# Minibinder substitutions against a Treponema DUF2493 protein

The starting design was a 79-residue minibinder that laid two helices against a DUF2493 domain-containing protein from Treponema. All structures and outcomes here were computed, not measured, with each substitution's effect inferred from predictions.

Target sequence: MEEQKNIESLYKLMINGSRGIKDSKKIYDELEKIFAAHPDFILISGEARGVDSIAEEWAKSRNLPIEQHKPDWAKYGRGAGIIRNKEMILAADFVLIFWDGKSKGTKSVIDFCEKQGKPYKLSQVALMPHENK

Starting binder: SMLERMRRSLQAQVREAAAKREAAIPAIHAIRAAGKADTPEGSKAIQQLGERANKLRDIRDDLQRQILIVEDLEELEAQ

Modelled complex:
Amino acid sequence: MEEQKNIESLYKLMINGSRGIKDSKKIYDELEKIFAAHPDFILISGEARGVDSIAEEWAKSRNLPIEQHKPDWAKYGRGAGIIRNKEMILAADFVLIFWDGKSKGTKSVIDFCEKQGKPYKLSQVALMPHENK
Amino acid sequence: SMLERMRRSLQAQVREAAAKREAAIPAIHAIRAAGKADTPEGSKAIQQLGERANKLRDIRDDLQRQILIVEDLEELEAQ
Repeated sequence: MEEQKNIESLYKLMINGSRGIKDSKKIYDELEKIFAAHPDFILISGEARGVDSIAEEWAKSRNLPIEQHKPDWAKYGRGAGIIRNKEMILAADFVLIFWDGKSKGTKSVIDFCEKQGKPYKLSQVALMPHENK
Repeated sequence: SMLERMRRSLQAQVREAAAKREAAIPAIHAIRAAGKADTPEGSKAIQQLGERANKLRDIRDDLQRQILIVEDLEELEAQ
């Protein structure tokens, strides 16, 4: 037990994005910008498919710690994802958001960041080849 | 309204605490990058910056709780 508290990984970066976004290059580019300024940040992930999974793979390749937040479906039902996202936002130092312009789940993350004054960056990403459907 | 002004003031304070914390954390990395983390002066500076960053996080978290309360009150007024 470290009595003097190890302060090695203080900065927490939350990642969030619309289901279906798979643009790894854009996700990696944004993660690299944060990494340049914070080479030991903690990735906060909701374990969603797509953006979260891509970011987790990147973080693992850099040996960065990952703090995972699973929705409590048993306790909150359909609201579990929203509640999990609010907990993540409140814990984060910065939020990277990848939005398809349509997803309500991602819109709610943006809105909560605004309401809390939480620093965030929004990247709006067109869905590849099926965006016209 | 008074609640809207209070919420906006709290939001500004969250941003201020976040900015000060953002400045403190990279300063720790700068000391490590300079190879000074094992010196007495560097080790002490890292500890002080970390304590400052943690205090600013606690201030931010308290402000966030206050914003949630103000938002709940705003919702009650709207009913």

The binder's first helix ran from target Lys115 and Gly117, past Leu10 and Tyr11, to the loop spanning His38 to Asp40. Its second helix lay against target Leu90, Phe112 and Gln116. Each helix sent an arginine to target Asp93. Every round changed one binder residue in the working design, the best so far.

## The Leu10 and Asp93 region

Round 1 tried Ile25Thr, where the isoleucine had packed against target Leu10, Tyr11 and His38. The variant ranked far lower and had no reliable placement on the target. Threonine is smaller and more polar, so it probably covered this largely hydrophobic patch poorly.

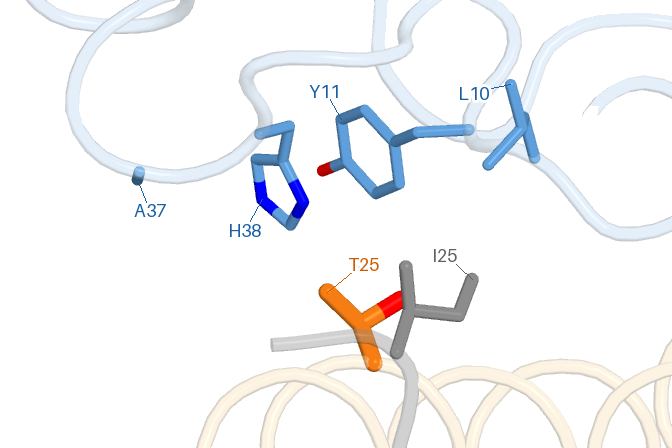
Ile25Thr beside target Leu10, Tyr11, Ala37 and His38, with the old side chain gray, the new one orange and target residues blue. Throughout, dashed lines are the polar contacts of just the one model drawn; the text follows the consensus of the predictions, so the two can differ.

Arg21Glu, in round 2, replaced an arginine that hydrogen-bonded to the backbone of target Leu10 and formed a salt bridge with Asp93. It was predicted to bind far worse, and its position became uncertain. Glutamate would forfeit both interactions and likely repel the aspartate.

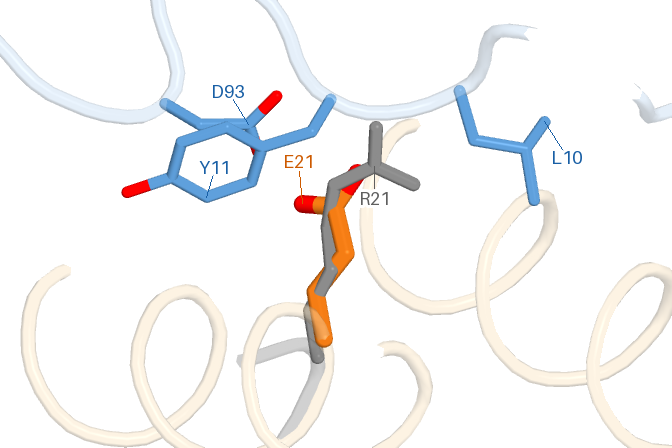
Arg21Glu laid onto the earlier pose, with target Leu10, Tyr11 and Asp93.

Round 3 made Arg60Leu. This arginine also paired with target Asp93 and hydrogen-bonded to the Ala92 backbone, though it sat near the like-charged Lys118. The variant ranked far worse, with no dependable binding arrangement. The lost polar bonds apparently outweighed any relief of repulsion.

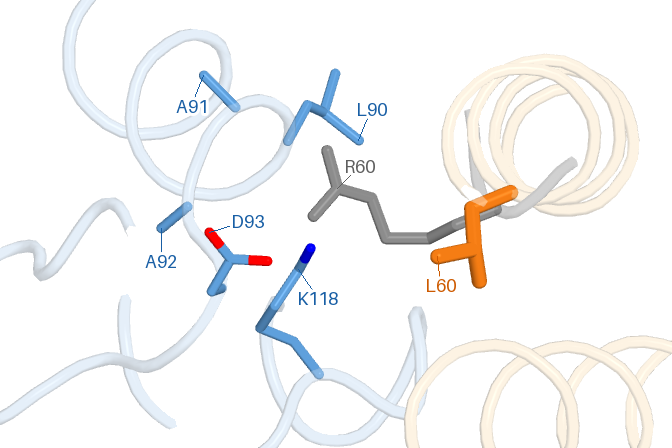
Arg60Leu laid onto the earlier pose, with target Leu90 through Asp93 and Lys118.

## Along the second helix

Gln64Tyr, in round 4, altered a glutamine that packed against target Leu90 and Gln116 and hydrogen-bonded to Lys118 and the Leu90 backbone. It ranked lower. Tyrosine touched all three residues and kept the Lys118 bond, but lost the backbone bond. Binder Arg15 and Arg21 also lost packing against target Gly117 and Asp93, respectively, suggesting that the ring shifted the fit.

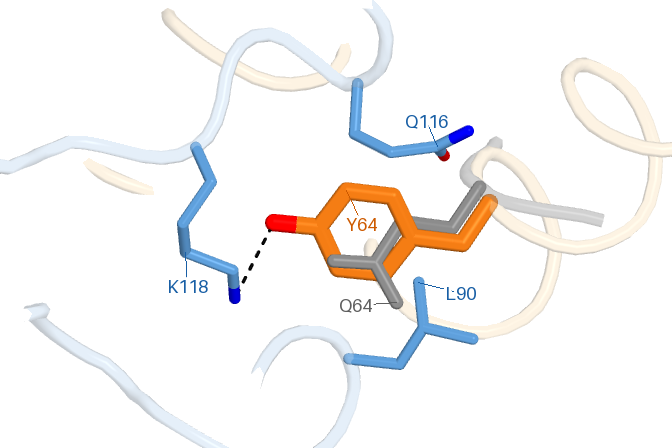
Gln64Tyr among target Leu90, Gln116 and Lys118.

Round 5 introduced Ile67His where isoleucine rested on target Gln116. This was expected to hurt badly, and the binder could not be placed with confidence. A flat, polar ring may be a poor replacement for branched hydrocarbon here.

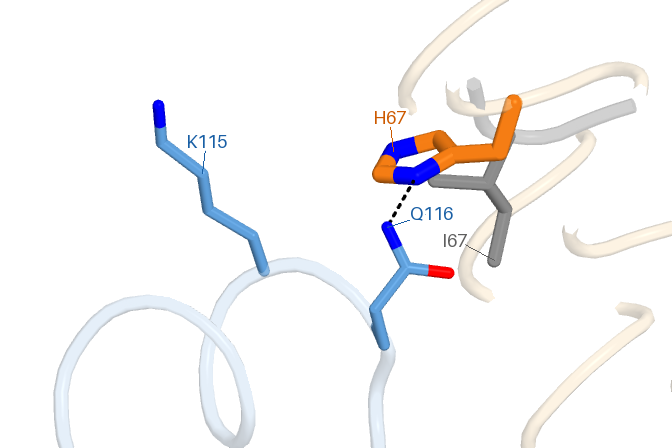
Ile67His near target Lys115 and Gln116.

In round 6, Ala53Phe enlarged a residue that only grazed target Leu10. The variant ranked much worse, leaving the complex poorly defined. There was probably too little room for a phenyl ring.

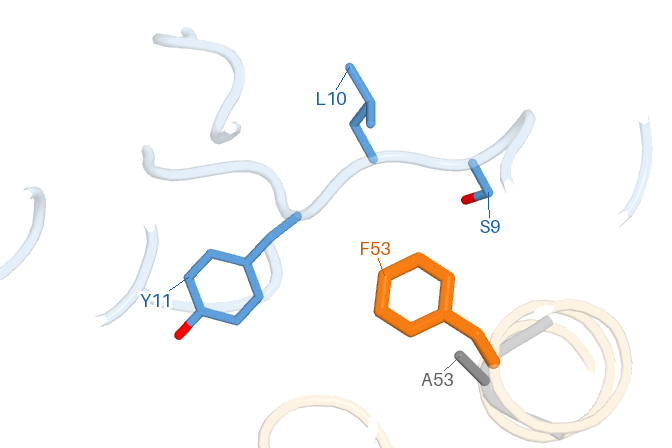
Ala53Phe next to target Ser9, Leu10 and Tyr11.

Round 7 tested Arg60Ala, again removing the arginine bonded to target Ala92 and Asp93. Predicted binding was far worse, with no trustworthy pose. Since small and large nonpolar replacements fared alike, the likely cause was loss of arginine's charge and hydrogen bonds.

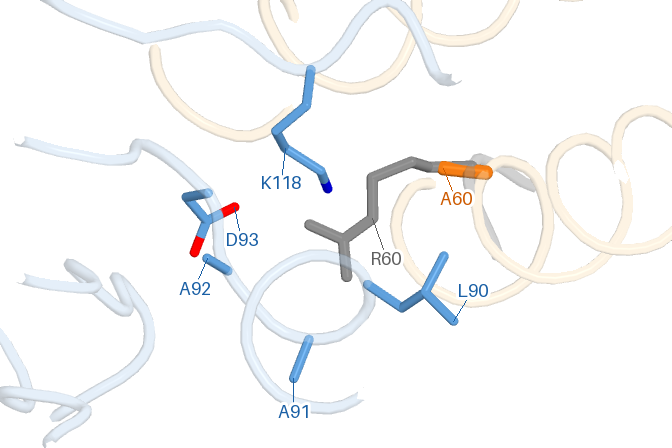
Arg60Ala laid onto the earlier pose, with target Leu90 through Asp93 and Lys118.

Gln64Asn, in round 8, shortened the side chain that linked target Leu90, Gln116 and Lys118. It ranked far lower and yielded no convincing complex. Asparagine keeps the amide but may not reach the same partners. With the tyrosine result, this suggested that both length and bonding geometry mattered.

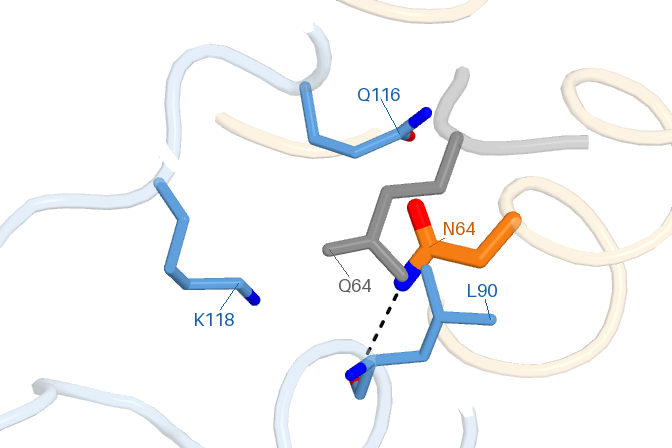
Gln64Asn with target Leu90, Gln116 and Lys118.

## Around target Lys115

Round 9 tried Gln11Asp. The glutamine had hydrogen-bonded to the backbone of target Lys115 and packed against that residue and Gly117. The change was expected to hurt greatly, and the binder's placement was unresolved. Aspartate is shorter and cannot donate a hydrogen bond to a backbone carbonyl, which may explain the loss.

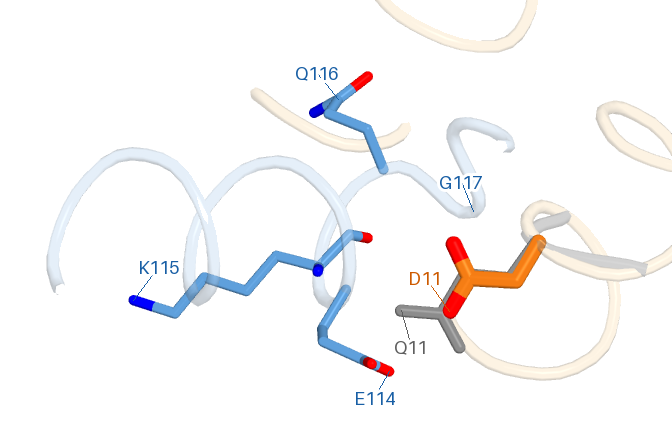
Gln11Asp laid onto the earlier pose, with target Glu114 through Gly117.

In round 10, Glu71Asp shortened an acidic residue that lay against target Lys115. It ranked higher and was carried into the working design. Aspartate only brushed target Phe112, Lys115 and Gln116, and binder Gln11 stopped packing against Lys115. However, binder Arg7 gained a hydrogen bond to that lysine's backbone, despite their like charges. The shorter side chain may have allowed this rearrangement.

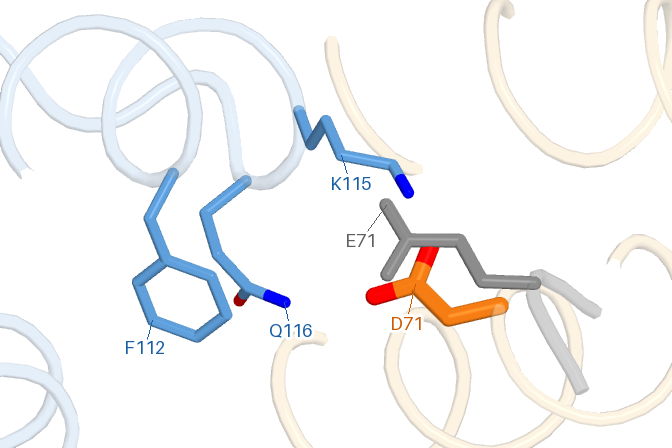
Glu71Asp near target Phe112, Lys115 and Gln116.

## The margin of the second helix

Asn54Gly, in round 11, removed a side chain with no persistent target contact. It ranked about the same and was not kept. Glycine made no lasting contact either, consistent with a position that contributed little.

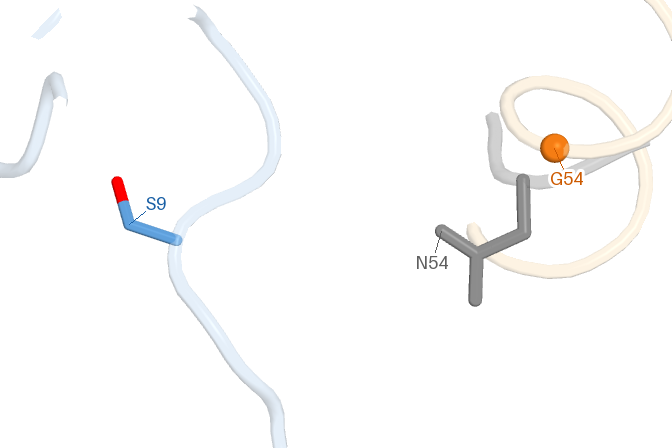
Asn54Gly near target Ser9.

Round 12 made Asp61Asn at a residue in faint contact with target Leu90. Predicted binding was essentially unchanged, so aspartate stayed. Asparagine touched Leu90 just as lightly, and the charge seemed unimportant.

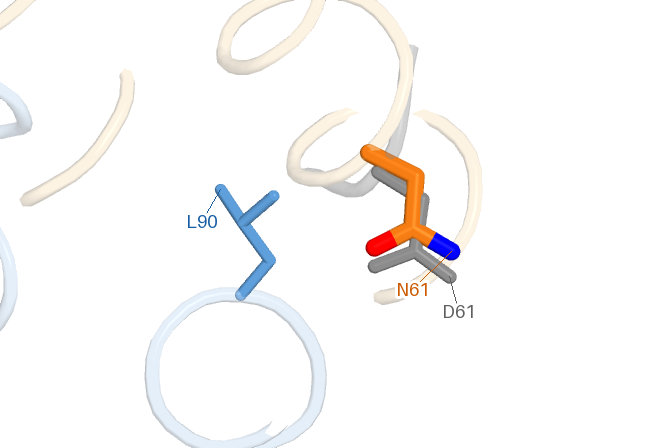
Asp61Asn beside target Leu90.

Round 13 reversed a charge with Arg57Glu, where arginine had no consistent target partner. The variant ranked far worse. Glutamate came only into marginal contact with target Lys12, which did not explain the drop. Longer-range electrostatics or interactions within the binder may have been involved.

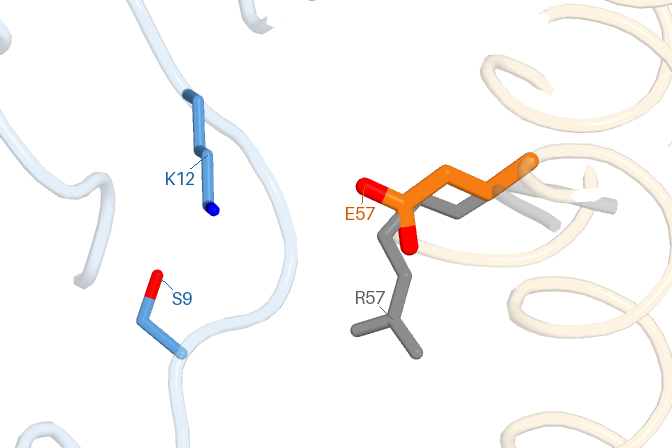
Arg57Glu with target Ser9 and Lys12.

## Along the first helix

His29Glu, in round 14, replaced a histidine that packed against target Pro39 and hydrogen-bonded to Asp40. It was predicted to bind much worse and found no well-defined position. Losing the ring and placing an acid beside Asp40 were both plausible causes.

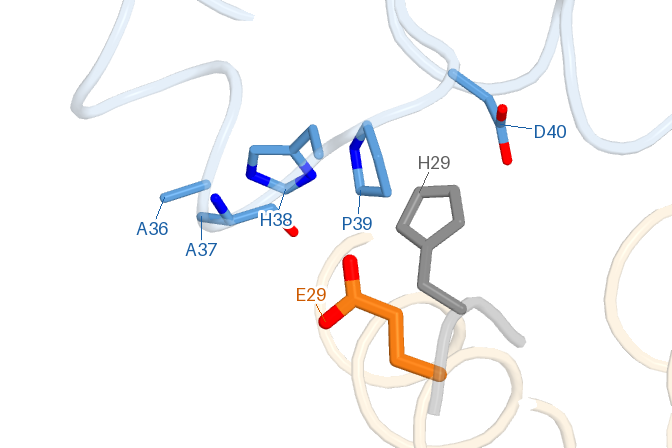
His29Glu against the target stretch from Ala36 to Asp40.

Round 15 tried Ala18Lys, where alanine lightly touched target Pro119. The variant ranked far lower, and its docking was uncertain. A long, charged side chain may have crowded this close approach or been repelled by target Lys118.

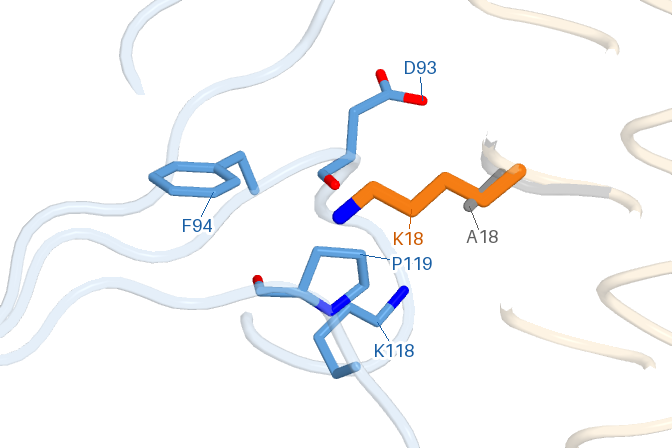
Ala18Lys laid onto the earlier pose, with target Asp93, Phe94, Lys118 and Pro119.

In round 16, Glu22Ala removed a glutamate that hydrogen-bonded to target Tyr11 and His38 and packed against the tyrosine. It ranked about level and was not adopted. Alanine only skimmed both residues, while binder Gln11 regained packing against target Lys115. The two hydrogen bonds therefore looked dispensable.

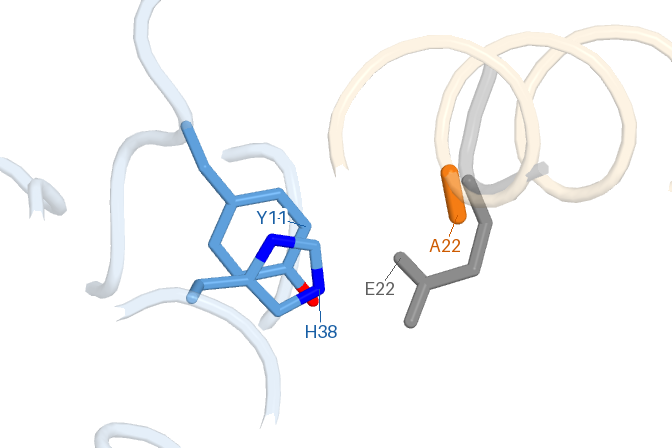
Glu22Ala beside target Tyr11 and His38.

Round 17 replaced the same partner of target Tyr11 and His38 through Glu22Arg. This was expected to hurt severely, and no credible pose emerged. Because alanine was tolerated, arginine's bulk or positive charge was a likelier cause than the missing glutamate.

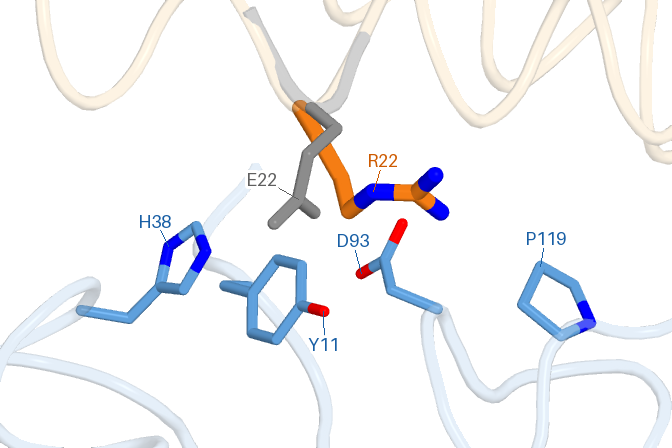
Glu22Arg laid onto the earlier pose, with target Tyr11, His38, Asp93 and Pro119.

Lys20Gly, in round 18, changed a residue with no sustained target contact. It ranked better and joined Glu71Asp in the working design. Glycine had no steady partner either, so contacts did not account for the gain. Glycine usually destabilizes helices, but added flexibility or the removed charge might have helped indirectly.

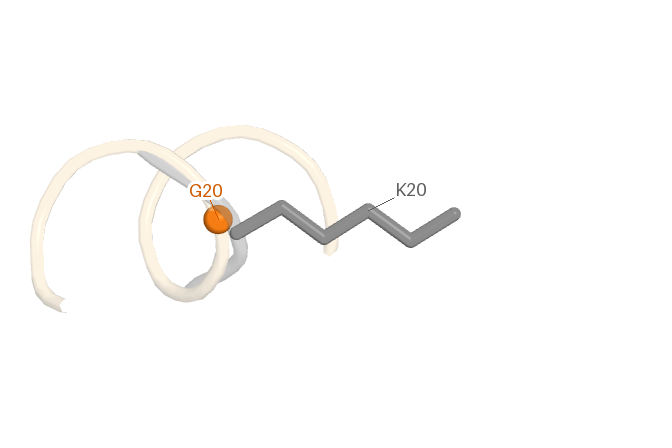
Lys20Gly, with no target residue close enough to draw.

Round 19 made Arg32Tyr, replacing an arginine salt-bridged to target Asp40. The ranking hardly moved, and arginine was retained. Tyrosine packed against target Ile7 instead, perhaps offsetting the lost ion pair.

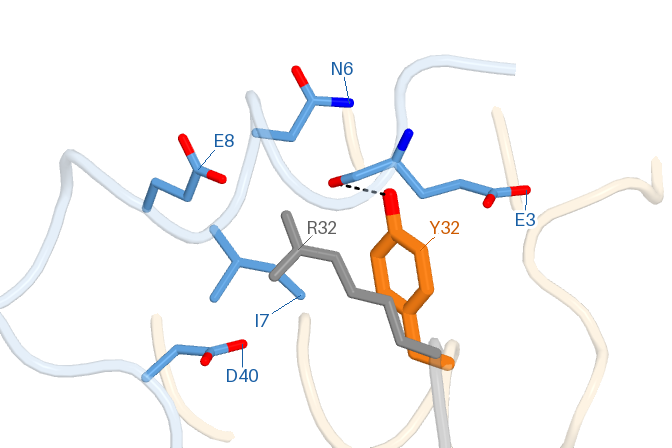
Arg32Tyr with target Glu3, Asn6, Ile7, Glu8 and Asp40.

## The resulting design

The best design carried Lys20Gly + Glu71Asp and ranked far higher than the start, with a confidently predicted interface.

Final binder: SMLERMRRSLQAQVREAAAGREAAIPAIHAIRAAGKADTPEGSKAIQQLGERANKLRDIRDDLQRQILIVDDLEELEAQ

Both arginines still paired with target Asp93. Compared with the start, binder Arg7 engaged target Lys115, Gln11 also bonded to the target Glu114 backbone, and binder Ile46 and Gln47 packed against target Ile7 and Glu3, respectively.

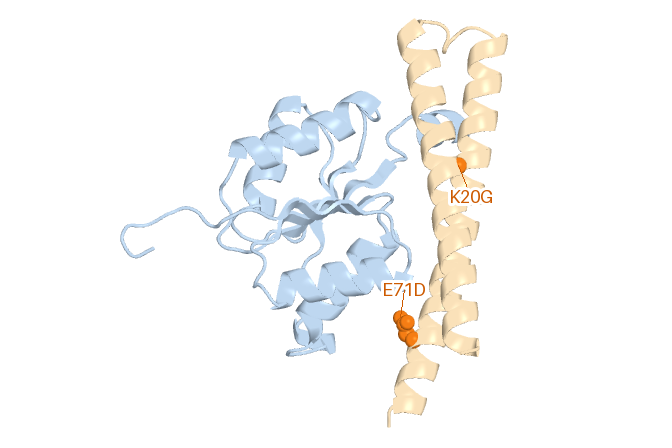
The final complex, with the target pale blue, the binder pale orange and side chains that differ from the start as orange spheres.

## What this target wants

The predictions favor arginines at binder positions 21 and 60, each pairing with target Asp93 while hydrogen-bonding to nearby backbone. They favor glutamines at 11 and 64, long enough to reach the backbone of target Lys115 and Leu90. Hydrophobic isoleucines suit position 25, against target Tyr11 and His38, and position 67, against Gln116. Histidine suits position 29, beside target Pro39.

The predictions disfavor acids at binder positions 11, 21, 29 and 57, large side chains in place of Ala18 or Ala53, and arginine at 22. Position 22 tolerated alanine, and positions 32, 54 and 61 each accepted the one replacement tried. Both predicted gains came from smaller residues outside the core of the interface, aspartate at 71 and glycine at 20.